Substitutions in an antibody Fv against endoribonuclease YbeY

The target was endoribonuclease YbeY from the Parcubacteria group: MKGTILHTPKNISFAKRIVKCLPQAIAKRLPAEISVVSVSTAESRALNRRYRKKNTATNVLSFRYSKEYGEILVCPAVIRAEAKAQGHSFEYQMTWMIVHGMLHLSGVHHEQSALAEKKFSRVEQEILEQFRNGPPRHHHRR

The starting Fv, numbered sequentially along each chain, was: VH: EVQLVQSGAEVKKPGASVKVSCKASGYTFTSYLMHWVRQAPGQGLEWMGRISIYSGRTNYAQKFQGRVTMTRDTSISTAYMELSRLRSDDTAVYYCARQNLFYWGQGTLVTVSS VL: QSVLTQPPSVSEAPRQRVTISCSGSSSNFGNSLAHWYQQLPGKAPKLLIYYDPLRSAGVSDRFSGSKSGTSASLAISGLQSEDEADYYCAAPDSDKPHMVFGGGTKLTVL

Folding the sequences together gives this model.
Amino acid sequence: MKGTILHTPKNISFAKRIVKCLPQAIAKRLPAEISVVSVSTAESRALNRRYRKKNTATNVLSFRYSKEYGEILVCPAVIRAEAKAQGHSFEYQMTWMIVHGMLHLSGVHHEQSALAEKKFSRVEQEILEQFRNGPPRHHHRR
Amino acid sequence: EVQLVQSGAEVKKPGASVKVSCKASGYTFTSYLMHWVRQAPGQGLEWMGRISIYSGRTNYAQKFQGRVTMTRDTSISTAYMELSRLRSDDTAVYYCARQNLFYWGQGTLVTVSS
Amino acid sequence: QSVLTQPPSVSEAPRQRVTISCSGSSSNFGNSLAHWYQQLPGKAPKLLIYYDPLRSAGVSDRFSGSKSGTSASLAISGLQSEDEADYYCAAPDSDKPHMVFGGGTKLTVL
């Protein structure tokens, strides 16, 4: 089975390794190609308002167009601010948001119950651990 | 500033091939997909295919499968589209356009006549 | 083969509002976000609207986009003679990693 191709802007190309860290159950459900697209805070806010009815910028949105193609829209400004507030590196936070978007593109839902949210978060952390080869949760930086 | 500058107009005979170039500047060439779109005189836009600049992976519209080849040379930030076994209904303006179709080349007129 | 359907032409008086429709099926348009392009005679297409509601940089707020189900709309208010052009909708195909264009709509400002 061919792996998913992840297209990224160069400044976040470090995240391409995520595709090698995915459990097979997730990987086989992803679109064959995924593009990561950077959006401004204004663009993120407009999309979040349109699709989630929240008039605020958000860190990530994802759109599955077909079994062959999907997009993950990241807002680097929001992600950088959240990384700083949580004591994470920008690279870690961005990788986490792309993993989050990839889980949504694979059909894993988290908003329907506390149990679904817990399962989603566990899968996220397992992927992040595989990506970083580190502890089950994130490292604090400074 | 993002720019896509295409090669000049070409006149071809039926049965020949044409290779149109698209030189990119103002951005990281390998970070985006490149699309090729054509437009016959008086007609609408027709998507031909796309290439991942990073990997070289291509996806072609069914209509052009077997006749089109899309390539790139990352050392000179240039994408190429080659169409073979030309016929008169291949007369069109050929455009390159960067991923999300935000930025378009100026177009290359290819005329196929006997 | 996916098809997006647009009216071949629309017309309206200066200063008025016009809407250009773009229709598809649930299989080719239901999950996709619409993009809209303006093409002036002899020019390459120019992006106006993307991901349904977003306006491209430098595009007037007279242009707006929306999508409901399998139908997208481009609205142009305060029509000016400079708005005479062909307008195309586009979207990712719902079956293959392809782009699909509508047939185009010629706008005339009378």

All structures and binding effects described here were computed, and none has been tested experimentally.

The first step combined VH L33->M in CDR-H1 with VL K96->L in CDR-L3. The original leucine lay against target H7, while the lysine only grazed target S66. Predicted affinity increased, and the variant became the working design. The methionine kept the H7 contact and also reached target Y69, whereas VL L96 stayed at the fringe near S66. A longer, more flexible side chain may have fitted better between the two rings, although neither substitution was tested alone.

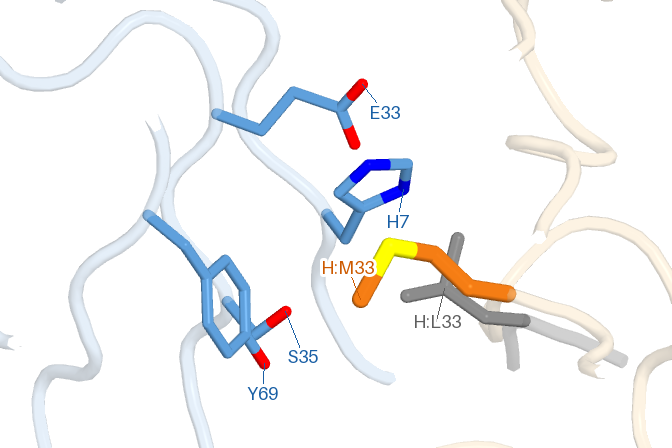
VH L33->M near target H7, E33, S35 and Y69, with the old side chain in gray, the new one in orange and target residues in blue. Each close-up shows one of several predicted models, with close polar atoms joined by dashes; only those that persist from model to model count as bonds in the text.

Next came VL P53->I in CDR-L2 and VL D95->Q in CDR-L3. The proline rested on L47 and R50 in a target helix, and the aspartate had no consistent partner. This variant was predicted to bind much more tightly, and both substitutions were kept. The isoleucine covered target A46 as well as L47 and R50, and the glutamine brushed target S66 and E68. Fuller hydrophobic coverage of the helix could have contributed, as could removing a negative charge near E68.

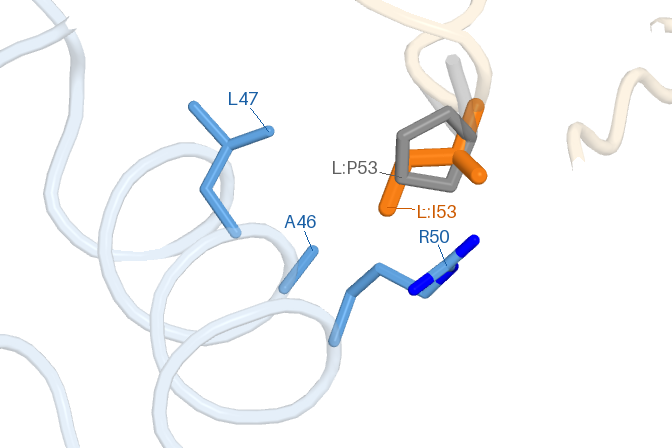
VL P53->I beside target A46, L47 and R50.

The third step was VH S55->A, at a CDR-H2 serine that leaned on I5 in a target strand. It was predicted to be helpful and joined the working design. The alanine touched the same isoleucine, so no new contact explained the gain. Plausibly, a methyl group suited that nonpolar neighbor better than a hydroxyl, which is costly to withdraw from water.

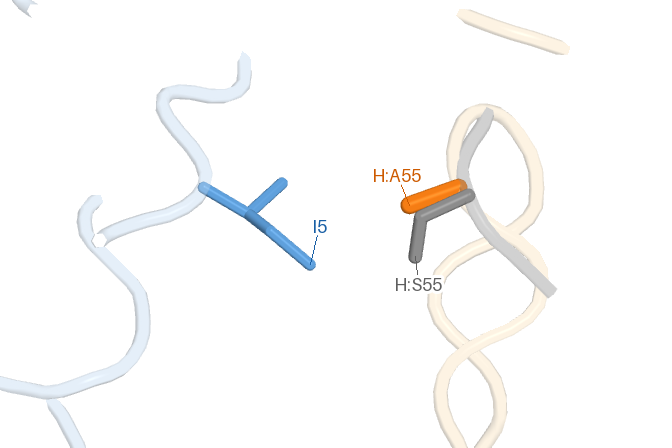
VH S55->A beside target I5.

The fourth step paired the reversion VH M33->L with VH R57->W in CDR-H2. The methionine touched target H7 and Y69, while the arginine lay along target I5 and hydrogen-bonded to the backbone of target G3 and A32. Predicted affinity fell sharply, and the working design stayed as it was. The leucine no longer reached Y69, and the tryptophan retained I5 but made neither backbone bond. Both losses probably mattered, though their shares could not be separated.

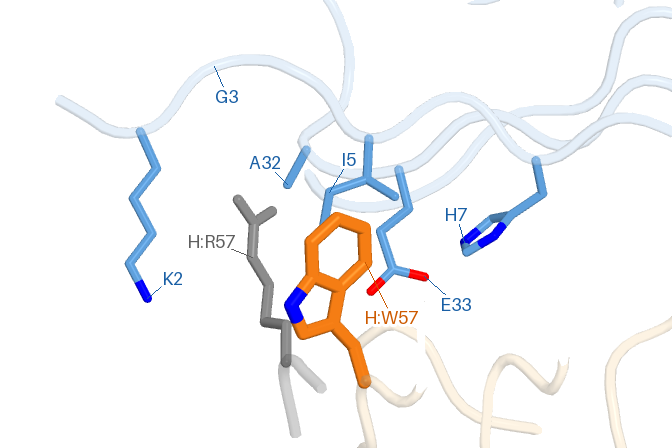
VH R57->W among target K2, G3, I5, H7, A32 and E33.

VH S52->E in CDR-H2 was then tried with VL P97->S in CDR-L3. VH S52 had hydrogen-bonded to target E33, and the proline had rested against target E68. The pair was expected to reduce affinity greatly and was dropped. VL S97 touched target E68 and Y69, but the new glutamate put its negative charge close to E33. Nearby, VH A55 lost target I5 and VH R57 lost its backbone bonds, suggesting that repulsion had unseated CDR-H2.

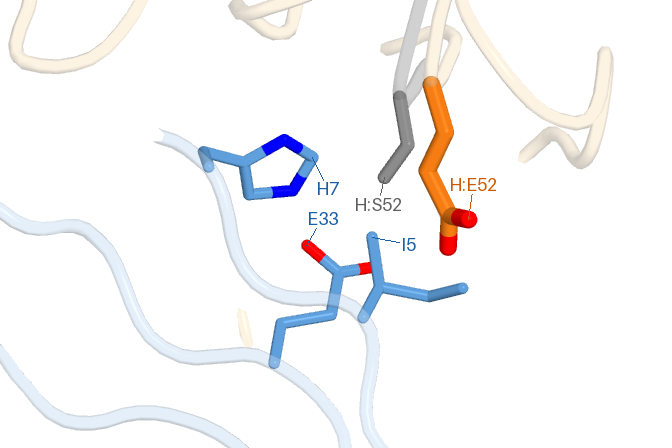
VH S52->E near target I5, H7 and E33.

The sixth step made VH R50->N in CDR-H2 and VL L54->D in CDR-L2. The arginine contacted target E33 and hydrogen-bonded to the backbone of target E68, and the leucine sat on E43 and L47 of the target helix. The combination was predicted to be very harmful and was not kept. The variant could not be placed reliably on the target, so its contacts were unknown. On chemical grounds, asparagine lacked the arginine's reach and charge, and aspartate looked poorly matched to a glutamate and a leucine.

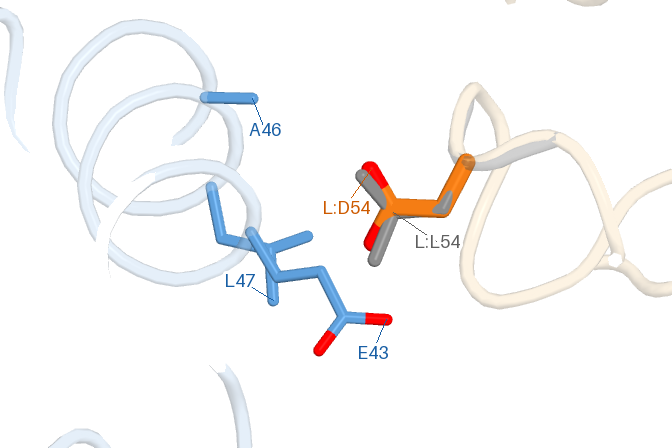
VL L54->D, with the variant laid onto the working design's pose, beside target E43, A46 and L47.

The seventh step combined VL N31->V in CDR-L1 with VL D52->K in CDR-L2. The asparagine skimmed target R64 and Y65, while the aspartate lay against target Y51 and hydrogen-bonded to it. Predicted affinity decreased steeply, and neither substitution was carried forward. Again the model gave no trustworthy binding arrangement. Lysine could not accept a hydrogen bond as aspartate did, and it may have been repelled by target R50, but the valine could also have played a part.

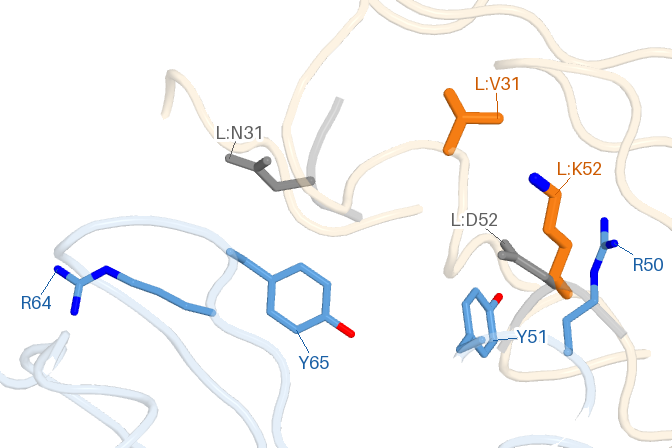
VL D52->K and VL N31->V with target R50, Y51, R64 and Y65.

VL L54->F and VL L96->V followed. The first leucine contacted target E43 and L47, and the second lightly touched target S66 and E68. The pair was predicted to be harmless but no improvement, so the working design was retained. The phenylalanine added target A46, while the valine made no lasting contact. VL D52 traded its packing against target Y51 for a salt bridge with target R50, and VL S32 met target Y65, but VL I53 lost target A46 and L47. The gains and losses apparently cancelled.

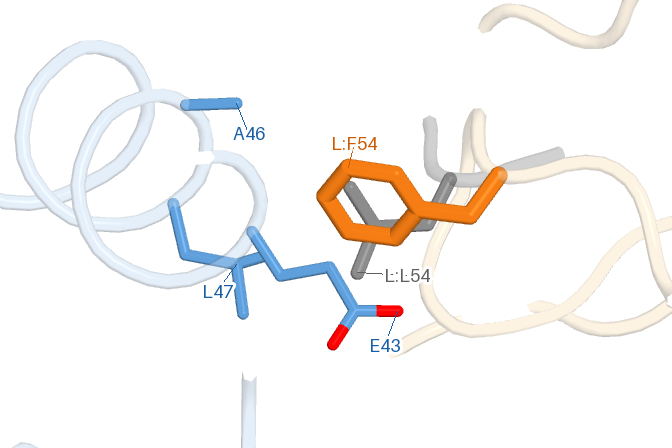
VL L54->F beside target E43, A46 and L47.

In the ninth step, VH R57->L alone replaced the arginine that covered target I5 and bonded to the backbone of target G3 and A32. The variant was predicted to bind more weakly and was set aside. Like tryptophan, leucine preserved the I5 contact without the hydrogen bonds. With no second substitution involved, this suggested that the arginine's polar tip supplied something that hydrophobic contact did not replace.

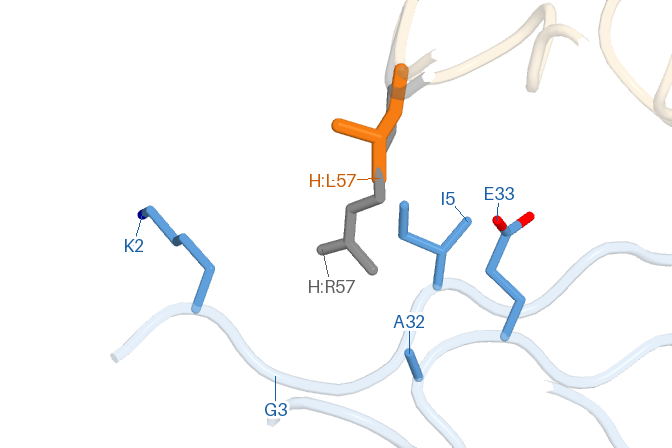
VH R57->L among target K2, G3, I5, A32 and E33.

The tenth step joined VH R50->Y to VL Y51->A in CDR-L2. The arginine spanned target E33 and the E68 backbone. The VL tyrosine nestled against target L47, E71 and L73, where helix and strand met, and hydrogen-bonded to E71. Predicted affinity fell a long way, and the pair was discarded. No dependable complex emerged from which to read new contacts. Alanine would presumably have left a gap and forfeited the E71 bond, while a rigid, neutral tyrosine was unlikely to mimic the arginine.

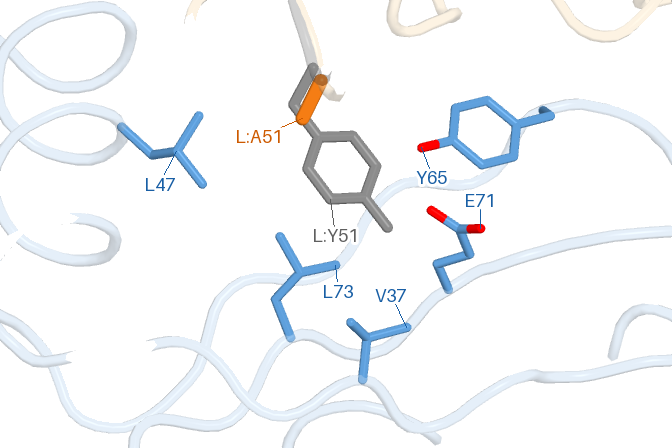
VL Y51->A among target V37, L47, Y65, E71 and L73.

VL D93->Y then changed a CDR-L3 aspartate that made only glancing contact with target Y65 and S66. It was predicted to be harmful and was not adopted. The tyrosine found no steady partner on the target. VL H98 gained contact with target Y69 while VL P97 lost target E68, so the cost may have come indirectly, through a change in the loop's shape.

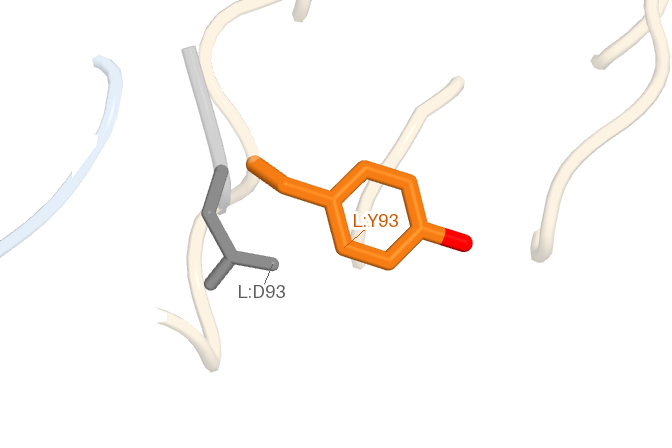
VL D93->Y, with no target residue close enough to be drawn.

The twelfth step made VL D52->Q and VL S94->Y. The aspartate held its hydrogen bond to target Y51, and the CDR-L3 serine just reached target Y65 and S66. Together they were expected to reduce affinity substantially, leaving the working design unchanged. The new tyrosine settled against target Y65, but the glutamine lost the hydrogen bond and scarcely met target Y51. Both replacements of VL D52 had thus accompanied large predicted losses, which pointed to a role for the aspartate without isolating it.

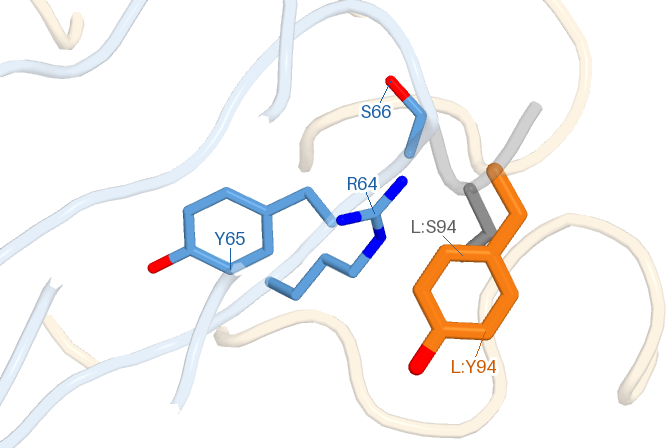
VL S94->Y near target R64, Y65 and S66.

VH R50->S was next combined with VL N31->P. The arginine engaged target E33 and the E68 backbone, and the asparagine sat loosely by target R64 and Y65. Predicted affinity decreased, and the pair was not kept. The proline retained those marginal contacts, whereas the serine had no stable contact with the target. Losing the arginine's interactions was the simplest explanation, consistent with the asparagine and tyrosine variants, although each carried a second substitution.

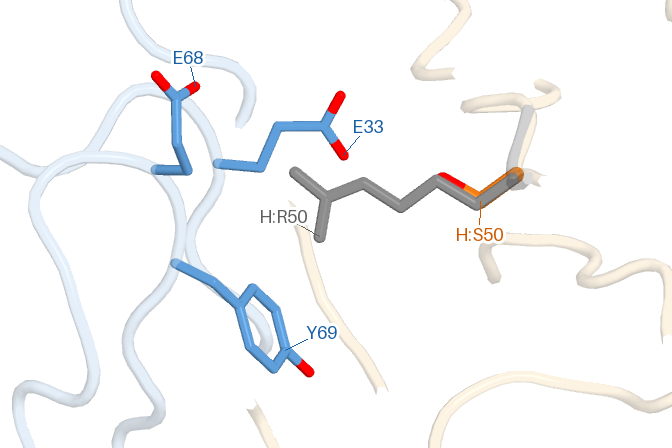
VH R50->S near target E33, E68 and Y69.

The fourteenth step paired VH R57->Q with VL L54->S. The arginine contacted target I5 and the backbone of G3 and A32, and the leucine covered target E43 and L47. The variant was predicted to bind more weakly and was passed over. The glutamine kept only I5, and the serine merely grazed E43. VH S52, VH Y54 and VL S32 gained contacts with target I5, H7 and Y65, respectively, but VL Y51, D52 and I53 lost packing against target E71, Y51 and L47. The gains seemingly could not offset the missing backbone bonds and a looser CDR-L2.

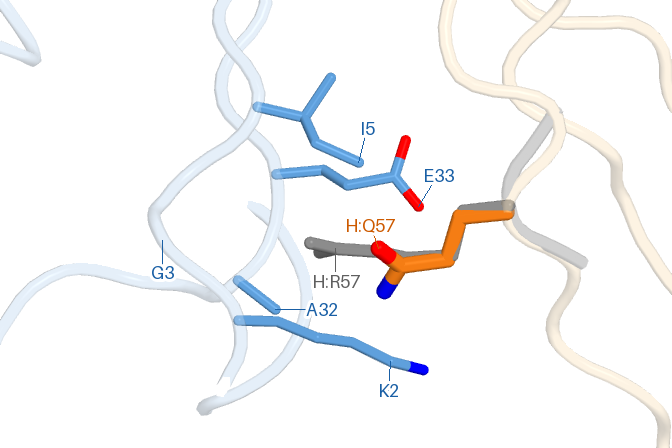
VH R57->Q among target K2, G3, I5, A32 and E33.

The best design was the one reached at the third step, carrying VH L33->M and S55->A with VL P53->I, D95->Q and K96->L. It was predicted to bind far more tightly than the starting Fv, and its interface was modeled with confidence.

Its sequence was: VH: EVQLVQSGAEVKKPGASVKVSCKASGYTFTSYMMHWVRQAPGQGLEWMGRISIYAGRTNYAQKFQGRVTMTRDTSISTAYMELSRLRSDDTAVYYCARQNLFYWGQGTLVTVSS VL: QSVLTQPPSVSEAPRQRVTISCSGSSSNFGNSLAHWYQQLPGKAPKLLIYYDILRSAGVSDRFSGSKSGTSASLAISGLQSEDEADYYCAAPDSQLPHMVFGGGTKLTVL

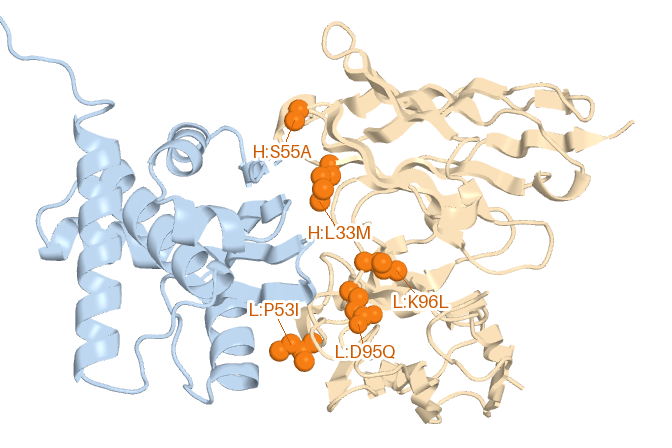
The whole final complex, with the target in pale blue, the binder in pale orange and the side chains that differ from the start as orange spheres.

Around the target's I5, H7 and E33, the predictions favored small, nonpolar VH A55, the only improvement tested alone, and VH R57 with its hydrogen bonds to the target backbone. Paired substitutions also supported flexible VH M33 between target H7 and Y69, and long, positive VH R50 and small, polar VH S52 beside target E33. Along the target helix, they favored hydrophobic side chains at VL 53 and 54, the ring and hydroxyl of VL Y51 reaching target E71, and VL D52 bonded to target Y51. Hydrogen bonds from VH S31, Q99 and N100 and from VL Y50 and K67 also featured in the modeled interface but were never probed. The predictions argued against acidic residues facing target E33 or E43, against bulk at VL 93, and against giving up an established hydrogen bond for hydrophobic contact alone.